Substitutions in an antibody Fv modelled against a 2Fe-2S ferredoxin

The target is a 2Fe-2S ferredoxin from Alphaproteobacteria.

Target sequence: MAKITFVNRDGSETVVDARDGLSVMEVAIDNDVDIEAACEGSLACATCHMVVDSDWYDKLDPPSDEEEDMLDLAFGLTRTSRLTCQIRVSGAIDGLRVKLPDE

Starting Fv, with heavy (HC) and light (LC) chains each numbered sequentially: VH: QVQLVQSGAEVKKPGASVKVSCKASGYGSNIGLMNWVRQATGQGLEWMGWMLFLLDLPGYAQKFQGRVTMTRNTSISTAYMELSSLRSEDTAVYYCARRRNREDKDARHALGVWGQGTTVTVSS VL: QSVLTQPPSVSAAPGQKVTISCSGSSSIIGKNPIYWYQQLPGTAPKLLIYSNNFRPSGIPDRFSGSKSGTSATLGITGLQTGDEADYYCGTALYKRLFYRVFGGGTKLTVL

In silico complex, binder last:
């Protein structure tokens, strides 16, 4: 279990108690967070991109080389950007905050 | 520091194809989008497309759609650009170019590393 | 016809300042960062300015960039004979999968 906060584009927050085994992208979809996720986590697009809070970025497992490649196609990329399909829910991420990128 | 080393000059007849290679060397950096840019003698730079290196995903400029194929071999860090149905107008220097090492968002899409260029001459 | 328009040539004496303009639509220049490249005769282009006004390491501060409205500008102060080159502006179209656009180029002559 992990509590995840999604910061929407208008600044409102969606807070979810997420079960282990899901990706952060799947949690976002299941809770109607406005994420496109066009490739459904297959790493063939960058539409599950979110900006990780700076307090959390270094606590996550680093992105794979493949995730780093795909991030080159992400709109609104920042230094703490991740593809949320690549982040798995566990107790280690309890309290995670992520923000939807600007359009 | 990343270097891009391209294959040697080519002379081709109209209707043939050419395949230019671009080998990346240097430690540890993610390549990302490998861009291909050409320049006819006395002319400006013309973008042909990019190839997302690890994921084998190309994006081609409309002008070259149907004639260009961009590929790669990850085991030797080499990108390829193949242009078919060559015409005299395709005579140019062909460059590969990419970003430097992984940087913040401000530098990520800059073409900070260029190959030396490959001259392709198309003549009958 | 280029989406980004540059003057075909500019010239100035050593020690002087020059500016090179890059004009386009607000949907291109207003929404995407502008890059500048130097191409010395017989060589590959080299990045001079990224993201409108940043210099990569190794580029002297007499090279500067700015952007306003539908125009971007490369400035070169303390002009040297070794600055004689072609200069290109360019951009990556953020909402078109980072497809590249280059200006037509400007030949700088140092007299």
């Amino acid at each position: 279990m992990a509590k995840i906060t999604f910061v929407n584009r208008d600044g409102s927050e969606t807070v979810v108690d997420a079960r282990d085994g899901l990706s952060v992208m799947e949690v976002a979809i299941d809770n109607d967070v406005d994420i496109e996720a066009a490739c459904e986590g297959s790493l063939a697009c960058a539409t599950c991109h979110m900006v990780v809070d700076s307090d959390w970025y270094d606590k996550l497992d680093p992105p794979s080389d493949e995730e780093e490649d795909m991030l080159d196609l992400a709109f609104g990329l920042t230094r703490t950007s991740r593809l949320t399909c690549q982040i798995r829910v566990s107790g280690a991420i309890d309290g995670l905050r992520v923000k939807l990128p600007d359009e | 520091q990343v270097q891009l080393v391209q294959s040697g000059a080519e002379v081709k007849k109209p209707g043939a194809s050419v395949k230019v290679s671009c080998k990346a060397s240097g430690y540890g950096s993610n390549i990302g989008l490998m861009n291909w840019v050409r320049q006819a003698t006395g002319q400006g730079l013309e973008w042909m497309g990019w190839m997302l290196f690890l994921l084998d995903l190309p994006g081609y400029a409309q002008k070259f759609q149907g004639r260009v194929t961009m590929t790669r071999n990850t085991s030797i860090s080499t990108a390829y650009m193949e242009l078919s149905s060559l015409r005299s107008e395709d005579t140019a220097v062909y460059y590969c170019a990419r970003r430097r090492n992984r940087e913040d968002k401000d530098a990520r899409h800059a073409l900070g590393v260029w190959g030396q260029g490959t001259t392709v001459t198309v003549s009958s | 016809q280029s989406v980004l328009t540059q003057p075909p040539s500019v010239s100035a004496a050593p020690g002087q300042k020059v500016t090179i303009s890059c004009s386009g639509s607000s949907s291109i220049i207003g929404k995407n960062p502008i890059y500048w490249y130097q191409q010395l005769p017989g060589t590959a282009p080299k990045l001079l300015i990224y993201s409108n006004n940043f210099r990569p390491s190794g580029i002297p501060d007499r090279f500067s960039g700015s952007k306003s409205g539908t125009s971007a500008t490369l400035g070169i102060t303390g002009l040297q004979t070794g600055d004689e080159a072609d200069y290109y502006c360019g951009t990556a179209l953020y909402k078109r999968l980072f497809y590249r656009v280059f200006g037509g180029g400007t030949k700088l002559t140092v007299l």

All structures and effects described here are computed rather than measured, with each effect drawn from a comparison of predicted interfaces.

1. HC Asn30→Tyr/Leu52→Asn/Arg102→His ranks far worse than the starting Fv, which is the first parent. In the parent, HC Asn30 hydrogen-bonds to target Asp65 and Asp69, HC Leu52 lies against target Asp69 and Met70, and HC Arg102 forms a salt bridge with target Glu68. The variant cannot be placed reliably. Losing nonpolar contact and a charge pair could both matter, but their effects are not separable.

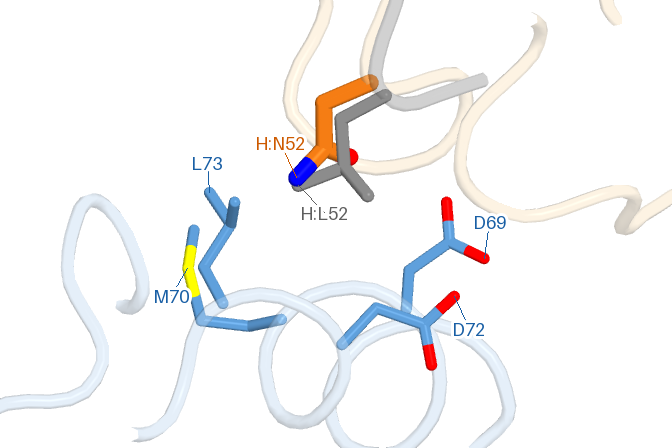
HC Leu52→Asn overlaid on the parent's pose near target Asp69, Met70, Asp72 and Leu73, with the old side chain gray, the new one orange and target residues blue. Dashes in these pictures mark polar contacts in a single prediction; some don't hold up in repeat predictions, and the text doesn't count them.

2. With HC Arg108→Ile/LC Phe98→Ser, predicted binding is much weaker. In the parent, HC Arg108 pairs with target Glu68 and Asp72 and touches Leu77, while LC Phe98 covers target Leu73 and Ala74. No dependable pose emerges for the variant. Isoleucine cannot pair with acids and serine offers little nonpolar surface, so either change may be responsible.

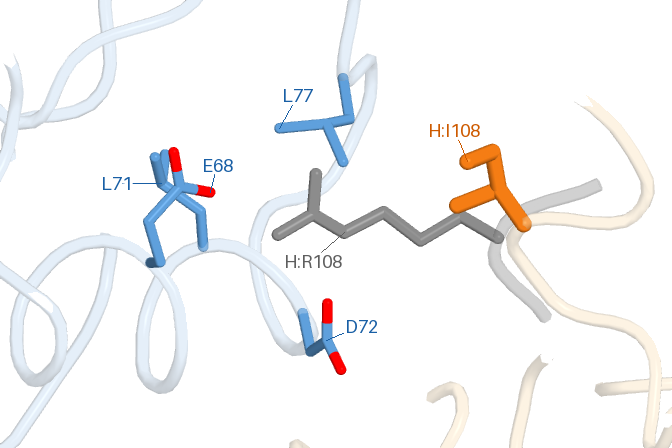
HC Arg108→Ile overlaid on the parent's pose, with target Glu68, Leu71, Asp72 and Leu77.

3. HC Leu52→Met, in CDR-H2, ranks worse. Leucine rests on target Asp69 and Met70, whereas the methionine design has an uncertain pose. Both side chains are nonpolar, which suggests that shape matters at this spot on the target helix.

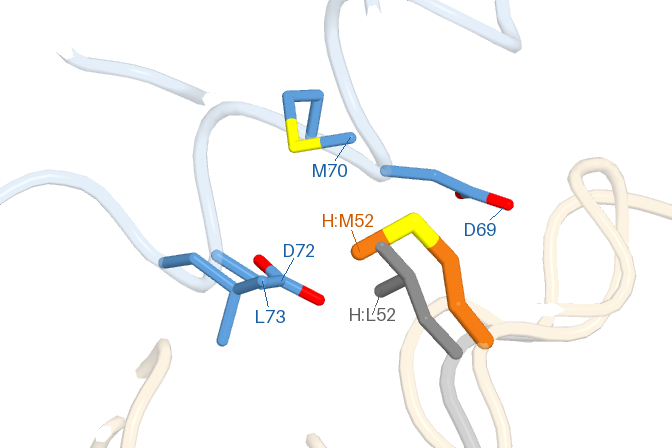
HC Leu52→Met beside target Asp69, Met70, Asp72 and Leu73.

4. HC Ile31→Ser/LC Tyr94→Met is predicted to be tolerated, ranking about level with the parent, which is retained. HC position 31 makes no persistent contact in either form, and LC Met94 meets target Phe75 as the tyrosine does. The pose shifts: among other changes, HC Leu54 trades packing against target Asp65 and Asp69 for Leu43 and Glu66, and HC Leu55 reaches target Ala44.

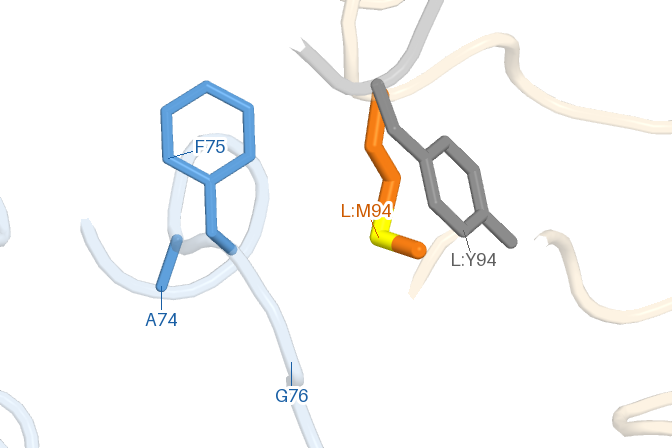
LC Tyr94→Met with target Ala74, Phe75 and Gly76.

5. HC Leu52→Ser/HC Leu54→Tyr/LC Tyr94→Val leaves predicted affinity essentially unchanged and is not carried forward. HC Ser52 gives up target Met70 but hydrogen-bonds to Asp69. HC Tyr54 keeps the leucine's contacts and adds target Glu66, and LC Val94 still touches target Phe75. Gains may be offsetting losses.

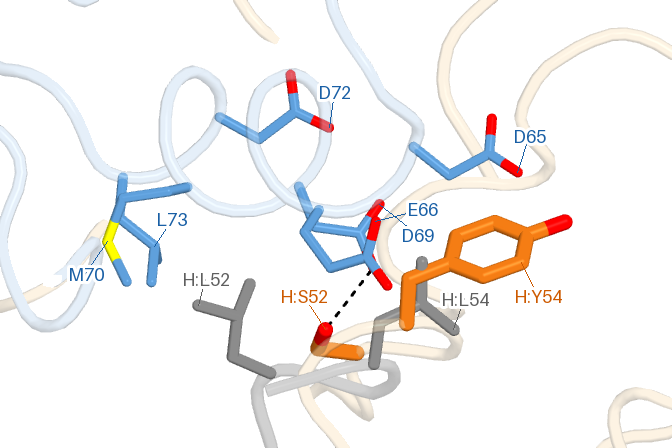
HC Leu52→Ser/Leu54→Tyr with target Asp65, Glu66, Asp69 and Met70.

6. HC Leu52→Tyr makes the modelled interaction much weaker. The leucine's fit against target Asp69 and Met70 gives way to a poorly defined complex. Since the small serine is tolerated, at least with the other changes of design 5, the site may lack room for an aromatic ring.

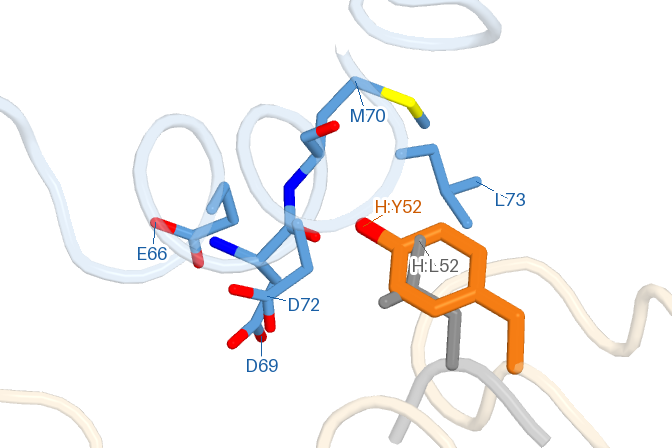
HC Leu52→Tyr among target Glu66, Asp69, Met70, Asp72 and Leu73.

7. HC Gly32→Arg/LC Lys95→Gln is predicted to be severely damaging. In the parent, the HC Gly32 backbone hydrogen-bonds to target Asp69, and LC Lys95 lies against target Phe75. The variant's placement is unreliable. Arginine might crowd the close backbone approach despite its complementary charge, although the LC change could also contribute.

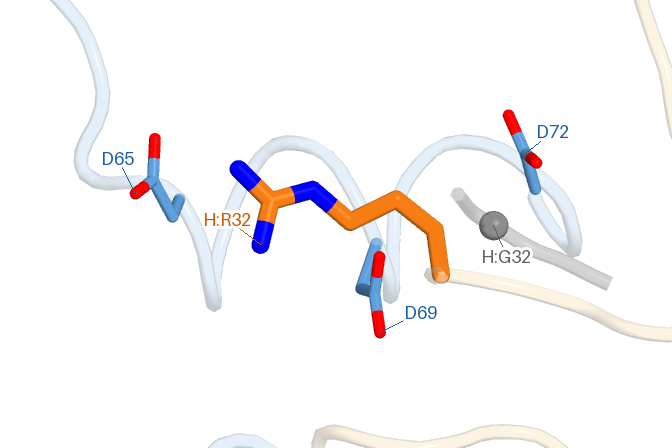
HC Gly32→Arg overlaid on the parent's pose, with target Asp65, Asp69 and Asp72.

8. HC Asn30→Gly, in CDR-H1, ranks about the same, and the parent stays. Asparagine hydrogen-bonds to target Asp69 and the Asp65 backbone, while glycine makes no lasting contact. These bonds appear to add little, perhaps because water can satisfy the same groups.

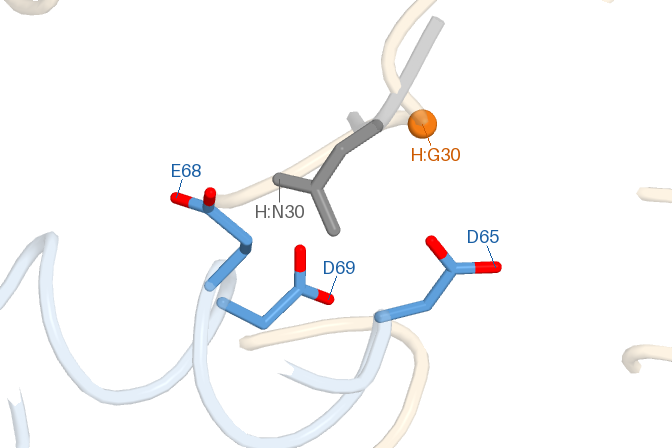
HC Asn30→Gly near target Asp65, Glu68 and Asp69.

9. Predicted affinity is lower for HC Asp104→Asn/His109→Asp, both in CDR-H3. In the parent, HC Asp104 has no stable target contact and HC His109 hydrogen-bonds to the backbone of target Asp72. The new pose is uncertain. Repulsion between HC Asp109 and target Asp72 is plausible, but that substitution is not tested alone.

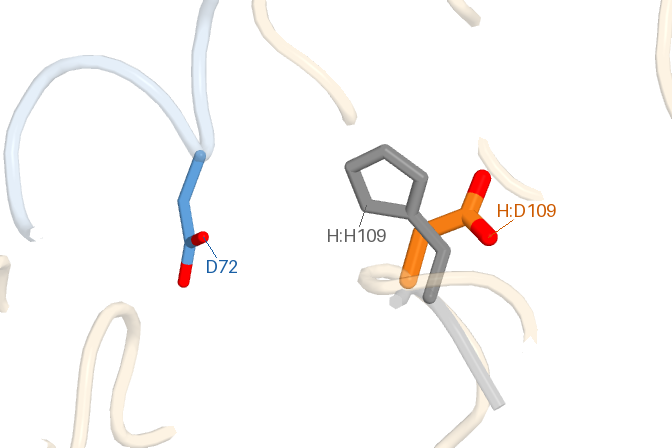
HC His109→Asp beside target Asp72.

10. HC Leu54→Phe ranks better and becomes the parent. Leucine contacts target Asp65 and Asp69, whereas phenylalanine spans Leu43, Glu66, Asp69 and Met70. The larger ring probably benefits from reaching nonpolar surface beside the acidic helix. Neighbouring HC Leu55 moves from target Glu66 to Ala44, while the backbone hydrogen bond from HC position 54 to target Asp69 is lost.

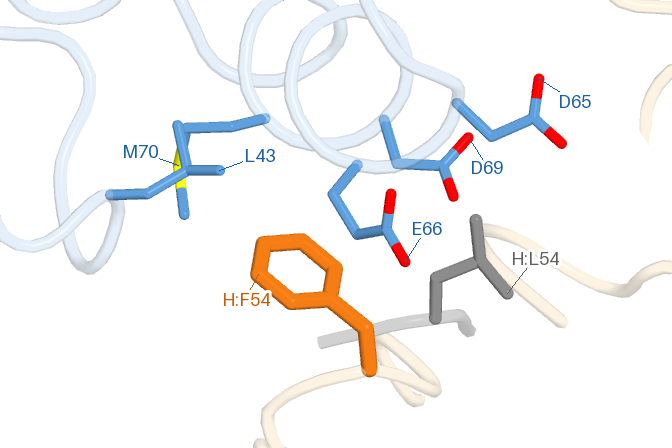
HC Leu54→Phe with target Leu43, Asp65, Glu66, Asp69 and Met70.

11. With HC Lys105→Pro/His109→Arg, predicted binding is much stronger, and this design becomes the parent. HC Pro105 forfeits the lysine's salt bridge to target Glu68 but keeps contact with Arg79 and adds Tyr57. HC Arg109 retains the hydrogen bond to the target Asp72 backbone, adds one to the Ala74 backbone, forms a salt bridge with Asp72 and lies along Leu77. Elsewhere, HC Arg99 picks up target Glu68. Arginine's reach and charge suit this site, and proline may stiffen the loop, but the gain belongs to the pair.

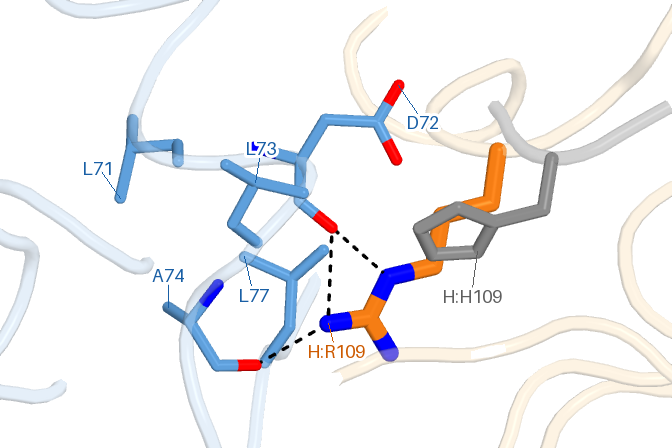
HC His109→Arg with target Leu71, Asp72, Leu73, Ala74 and Leu77.

12. The modelled interaction gets weaker with LC Phe98→Trp/Arg100→Asn. Tryptophan preserves the phenylalanine's contact with target Leu73, but LC Asn100 has nothing in place of the arginine's salt bridge to target Asp72. The missing charge pair is the more visible explanation, though a cost from the bulkier ring cannot be excluded.

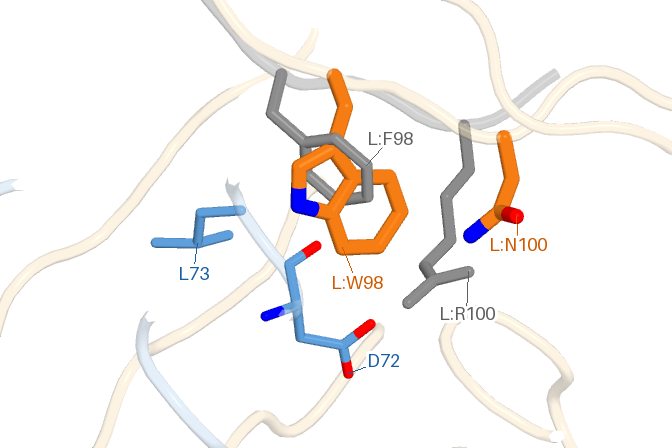
LC Phe98→Trp/Arg100→Asn near target Asp72 and Leu73.

13. HC Leu55→Lys/Arg108→Lys ranks far worse. In the parent, HC Leu55 touches target Ala44, while HC Arg108 pairs with target Glu68 and hydrogen-bonds to Tyr57 and the backbones of Thr78 and Arg79. The variant does not settle into a reliable pose. Lysine at HC 108 keeps the charge but probably cannot reproduce this network, and at HC 55 it puts a charge into a nonpolar contact.

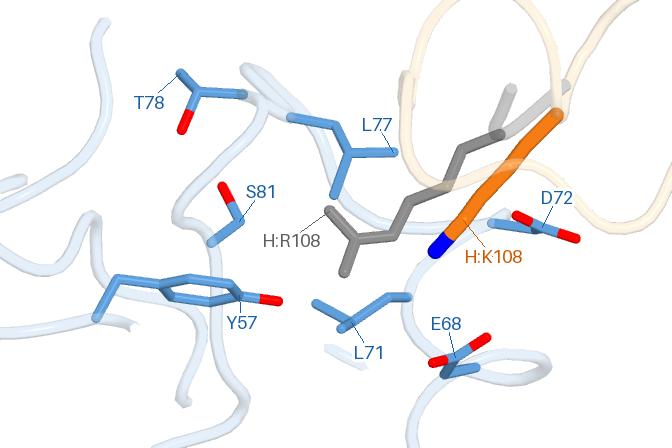
HC Arg108→Lys with target Tyr57, Glu68, Asp72, Leu77 and Thr78.

14. HC Leu52→Ile lowers predicted affinity sharply. Leucine sits against target Asp69 and Met70, while isoleucine only grazes Met70 and Leu73. HC Phe54 also loses target Asp69 and HC Leu33 loses target Leu73, and new contacts elsewhere do not compensate. Branching next to the backbone seems to fit poorly, in line with the shape sensitivity suggested by methionine and tyrosine.

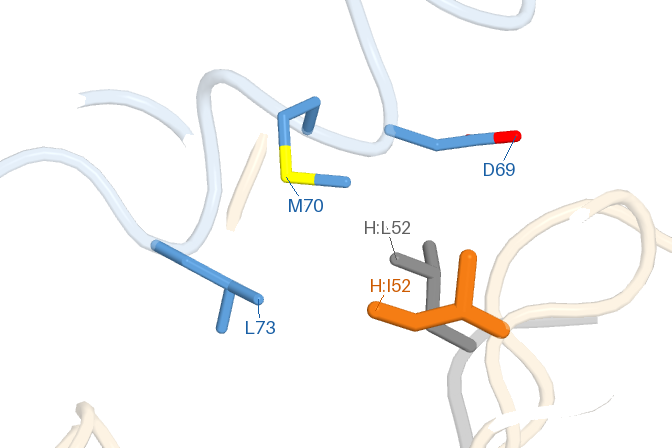
HC Leu52→Ile beside target Asp69, Met70 and Leu73.

15. HC Asn30→Thr/HC Pro58→Thr/LC Tyr94→Met is predicted to be highly damaging. HC position 30 exchanges a hydrogen bond to target Asp65 for packing against Glu68, LC Met94 keeps target Phe75, and HC Phe54 loses target Leu43. HC position 58 has no persistent contact in either form. Earlier tolerance at HC 30 and LC 94 hints that the proline supports the shape of CDR-H2, but this design does not isolate it.

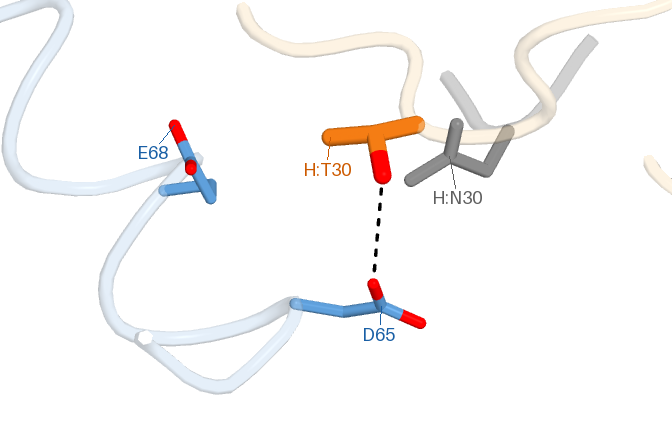
HC Asn30→Thr with target Asp65 and Glu68, the parent overlaid on the variant's pose.

16. HC Phe54→Ser gives much weaker predicted binding. A hydrogen bond to target Asp69 replaces the ring's packing against Leu43, Glu66 and Asp69, and HC Leu55 slips from target Ala44 to Glu66 and Met70. A small polar group apparently cannot make up for the surface that the ring covers.

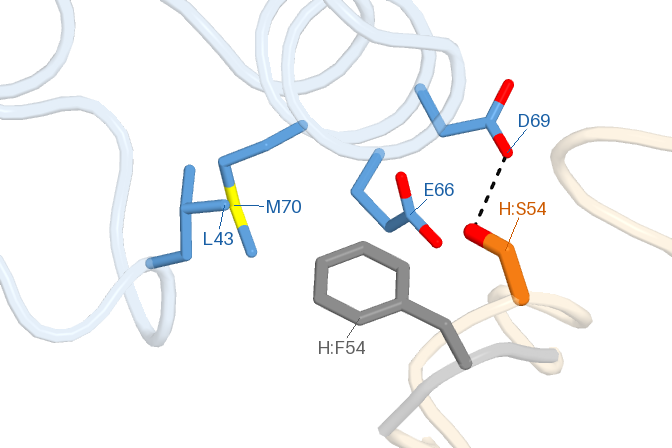
HC Phe54→Ser with target Leu43, Glu66, Asp69 and Met70.

17. HC Phe54→Val ranks far worse. In a shifted pose, valine contacts target Asp65, Glu66 and Asp69 but not Leu43, and HC Leu55 loses target Ala44. Nonpolar character alone therefore seems insufficient, and the ring's size and reach probably matter.

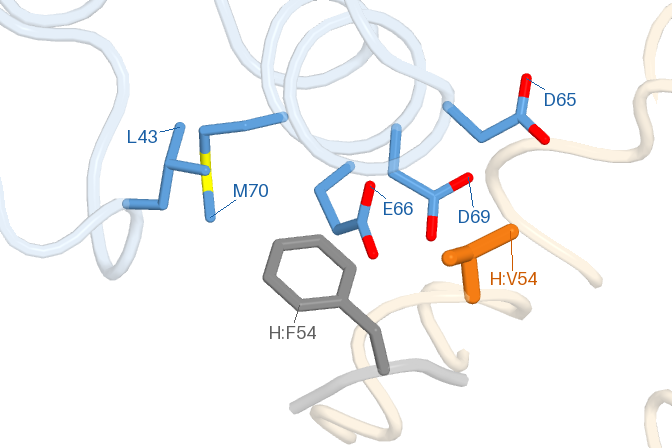
HC Phe54→Val with target Leu43, Asp65, Glu66, Asp69 and Met70.

18. HC Ile31→Ser/Arg100→Glu/Ala107→Ser is predicted to be advantageous and is carried forward. None of these positions contacts the target consistently before or after, and HC Asn30 loses its hydrogen bond to target Asp65. The contacts do not explain the gain.

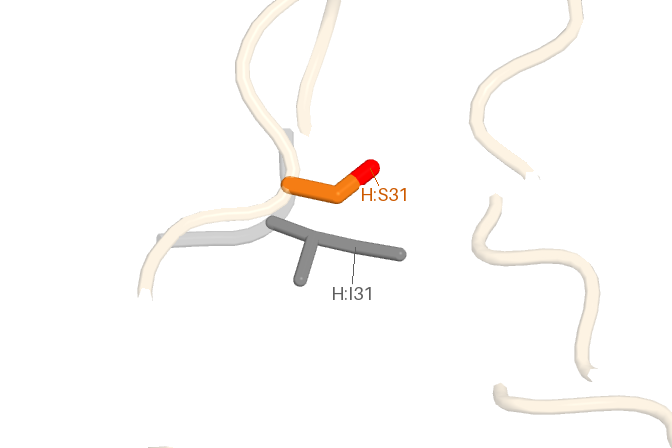
HC Ile31→Ser, with no target residue close enough to be drawn.

Design 18 is the best overall, ranking far better than the starting Fv with a confidently predicted interface. It carries HC Ile31→Ser/Leu54→Phe/Arg100→Glu/Lys105→Pro/Ala107→Ser/His109→Arg and an unchanged LC.

Final sequence: VH: QVQLVQSGAEVKKPGASVKVSCKASGYGSNSGLMNWVRQATGQGLEWMGWMLFFLDLPGYAQKFQGRVTMTRNTSISTAYMELSSLRSEDTAVYYCARRENREDPDSRRALGVWGQGTTVTVSS VL: QSVLTQPPSVSAAPGQKVTISCSGSSSIIGKNPIYWYQQLPGTAPKLLIYSNNFRPSGIPDRFSGSKSGTSATLGITGLQTGDEADYYCGTALYKRLFYRVFGGGTKLTVL

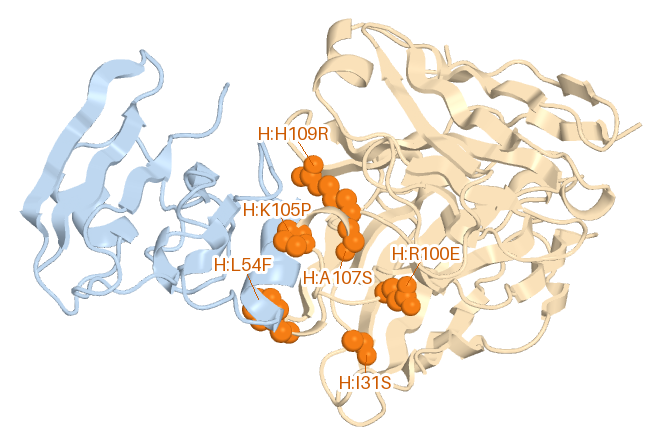
The whole final complex, with the target pale blue, the Fv pale orange and side chains that differ from the start as orange spheres.

The predictions favor a binder that meets the target's acidic helix with well-placed arginines. In the final design, HC Arg99 and Arg108 pair with target Glu68, HC Arg102 pairs with target Asp65 and Asp69, and HC Arg109 engages target Asp72. HC Arg108 and Arg109 also hydrogen-bond to the backbone of the target loop that follows, while HC Pro105 rests on target Tyr57 and Arg79, and HC Asp106 pairs with target Arg79. Placement appears to count for more than net charge, since design 18 improves while exchanging a noncontacting arginine for glutamate.

Around these charges, the predictions favor closely fitted nonpolar side chains: phenylalanine at HC 54 reaching target Leu43, leucine at HC 52 against target Asp69 and Met70, and leucine at HC 55 against target Ala44. HC Leu33, HC Trp50 and LC Phe98 gather around target Leu73. LC 94 can cover target Phe75 with tyrosine, methionine or valine, and HC 30 tolerates glycine in the starting Fv.

The clearest changes to avoid are serine or valine at HC 54 and methionine, isoleucine or tyrosine at HC 52. On the less direct evidence of combined substitutions, the predictions also disfavor replacing HC Arg108, even with lysine, removing LC Arg100 or HC Pro58, and placing a bulky residue at HC 32, a lysine at HC 55 or an acid at HC 109.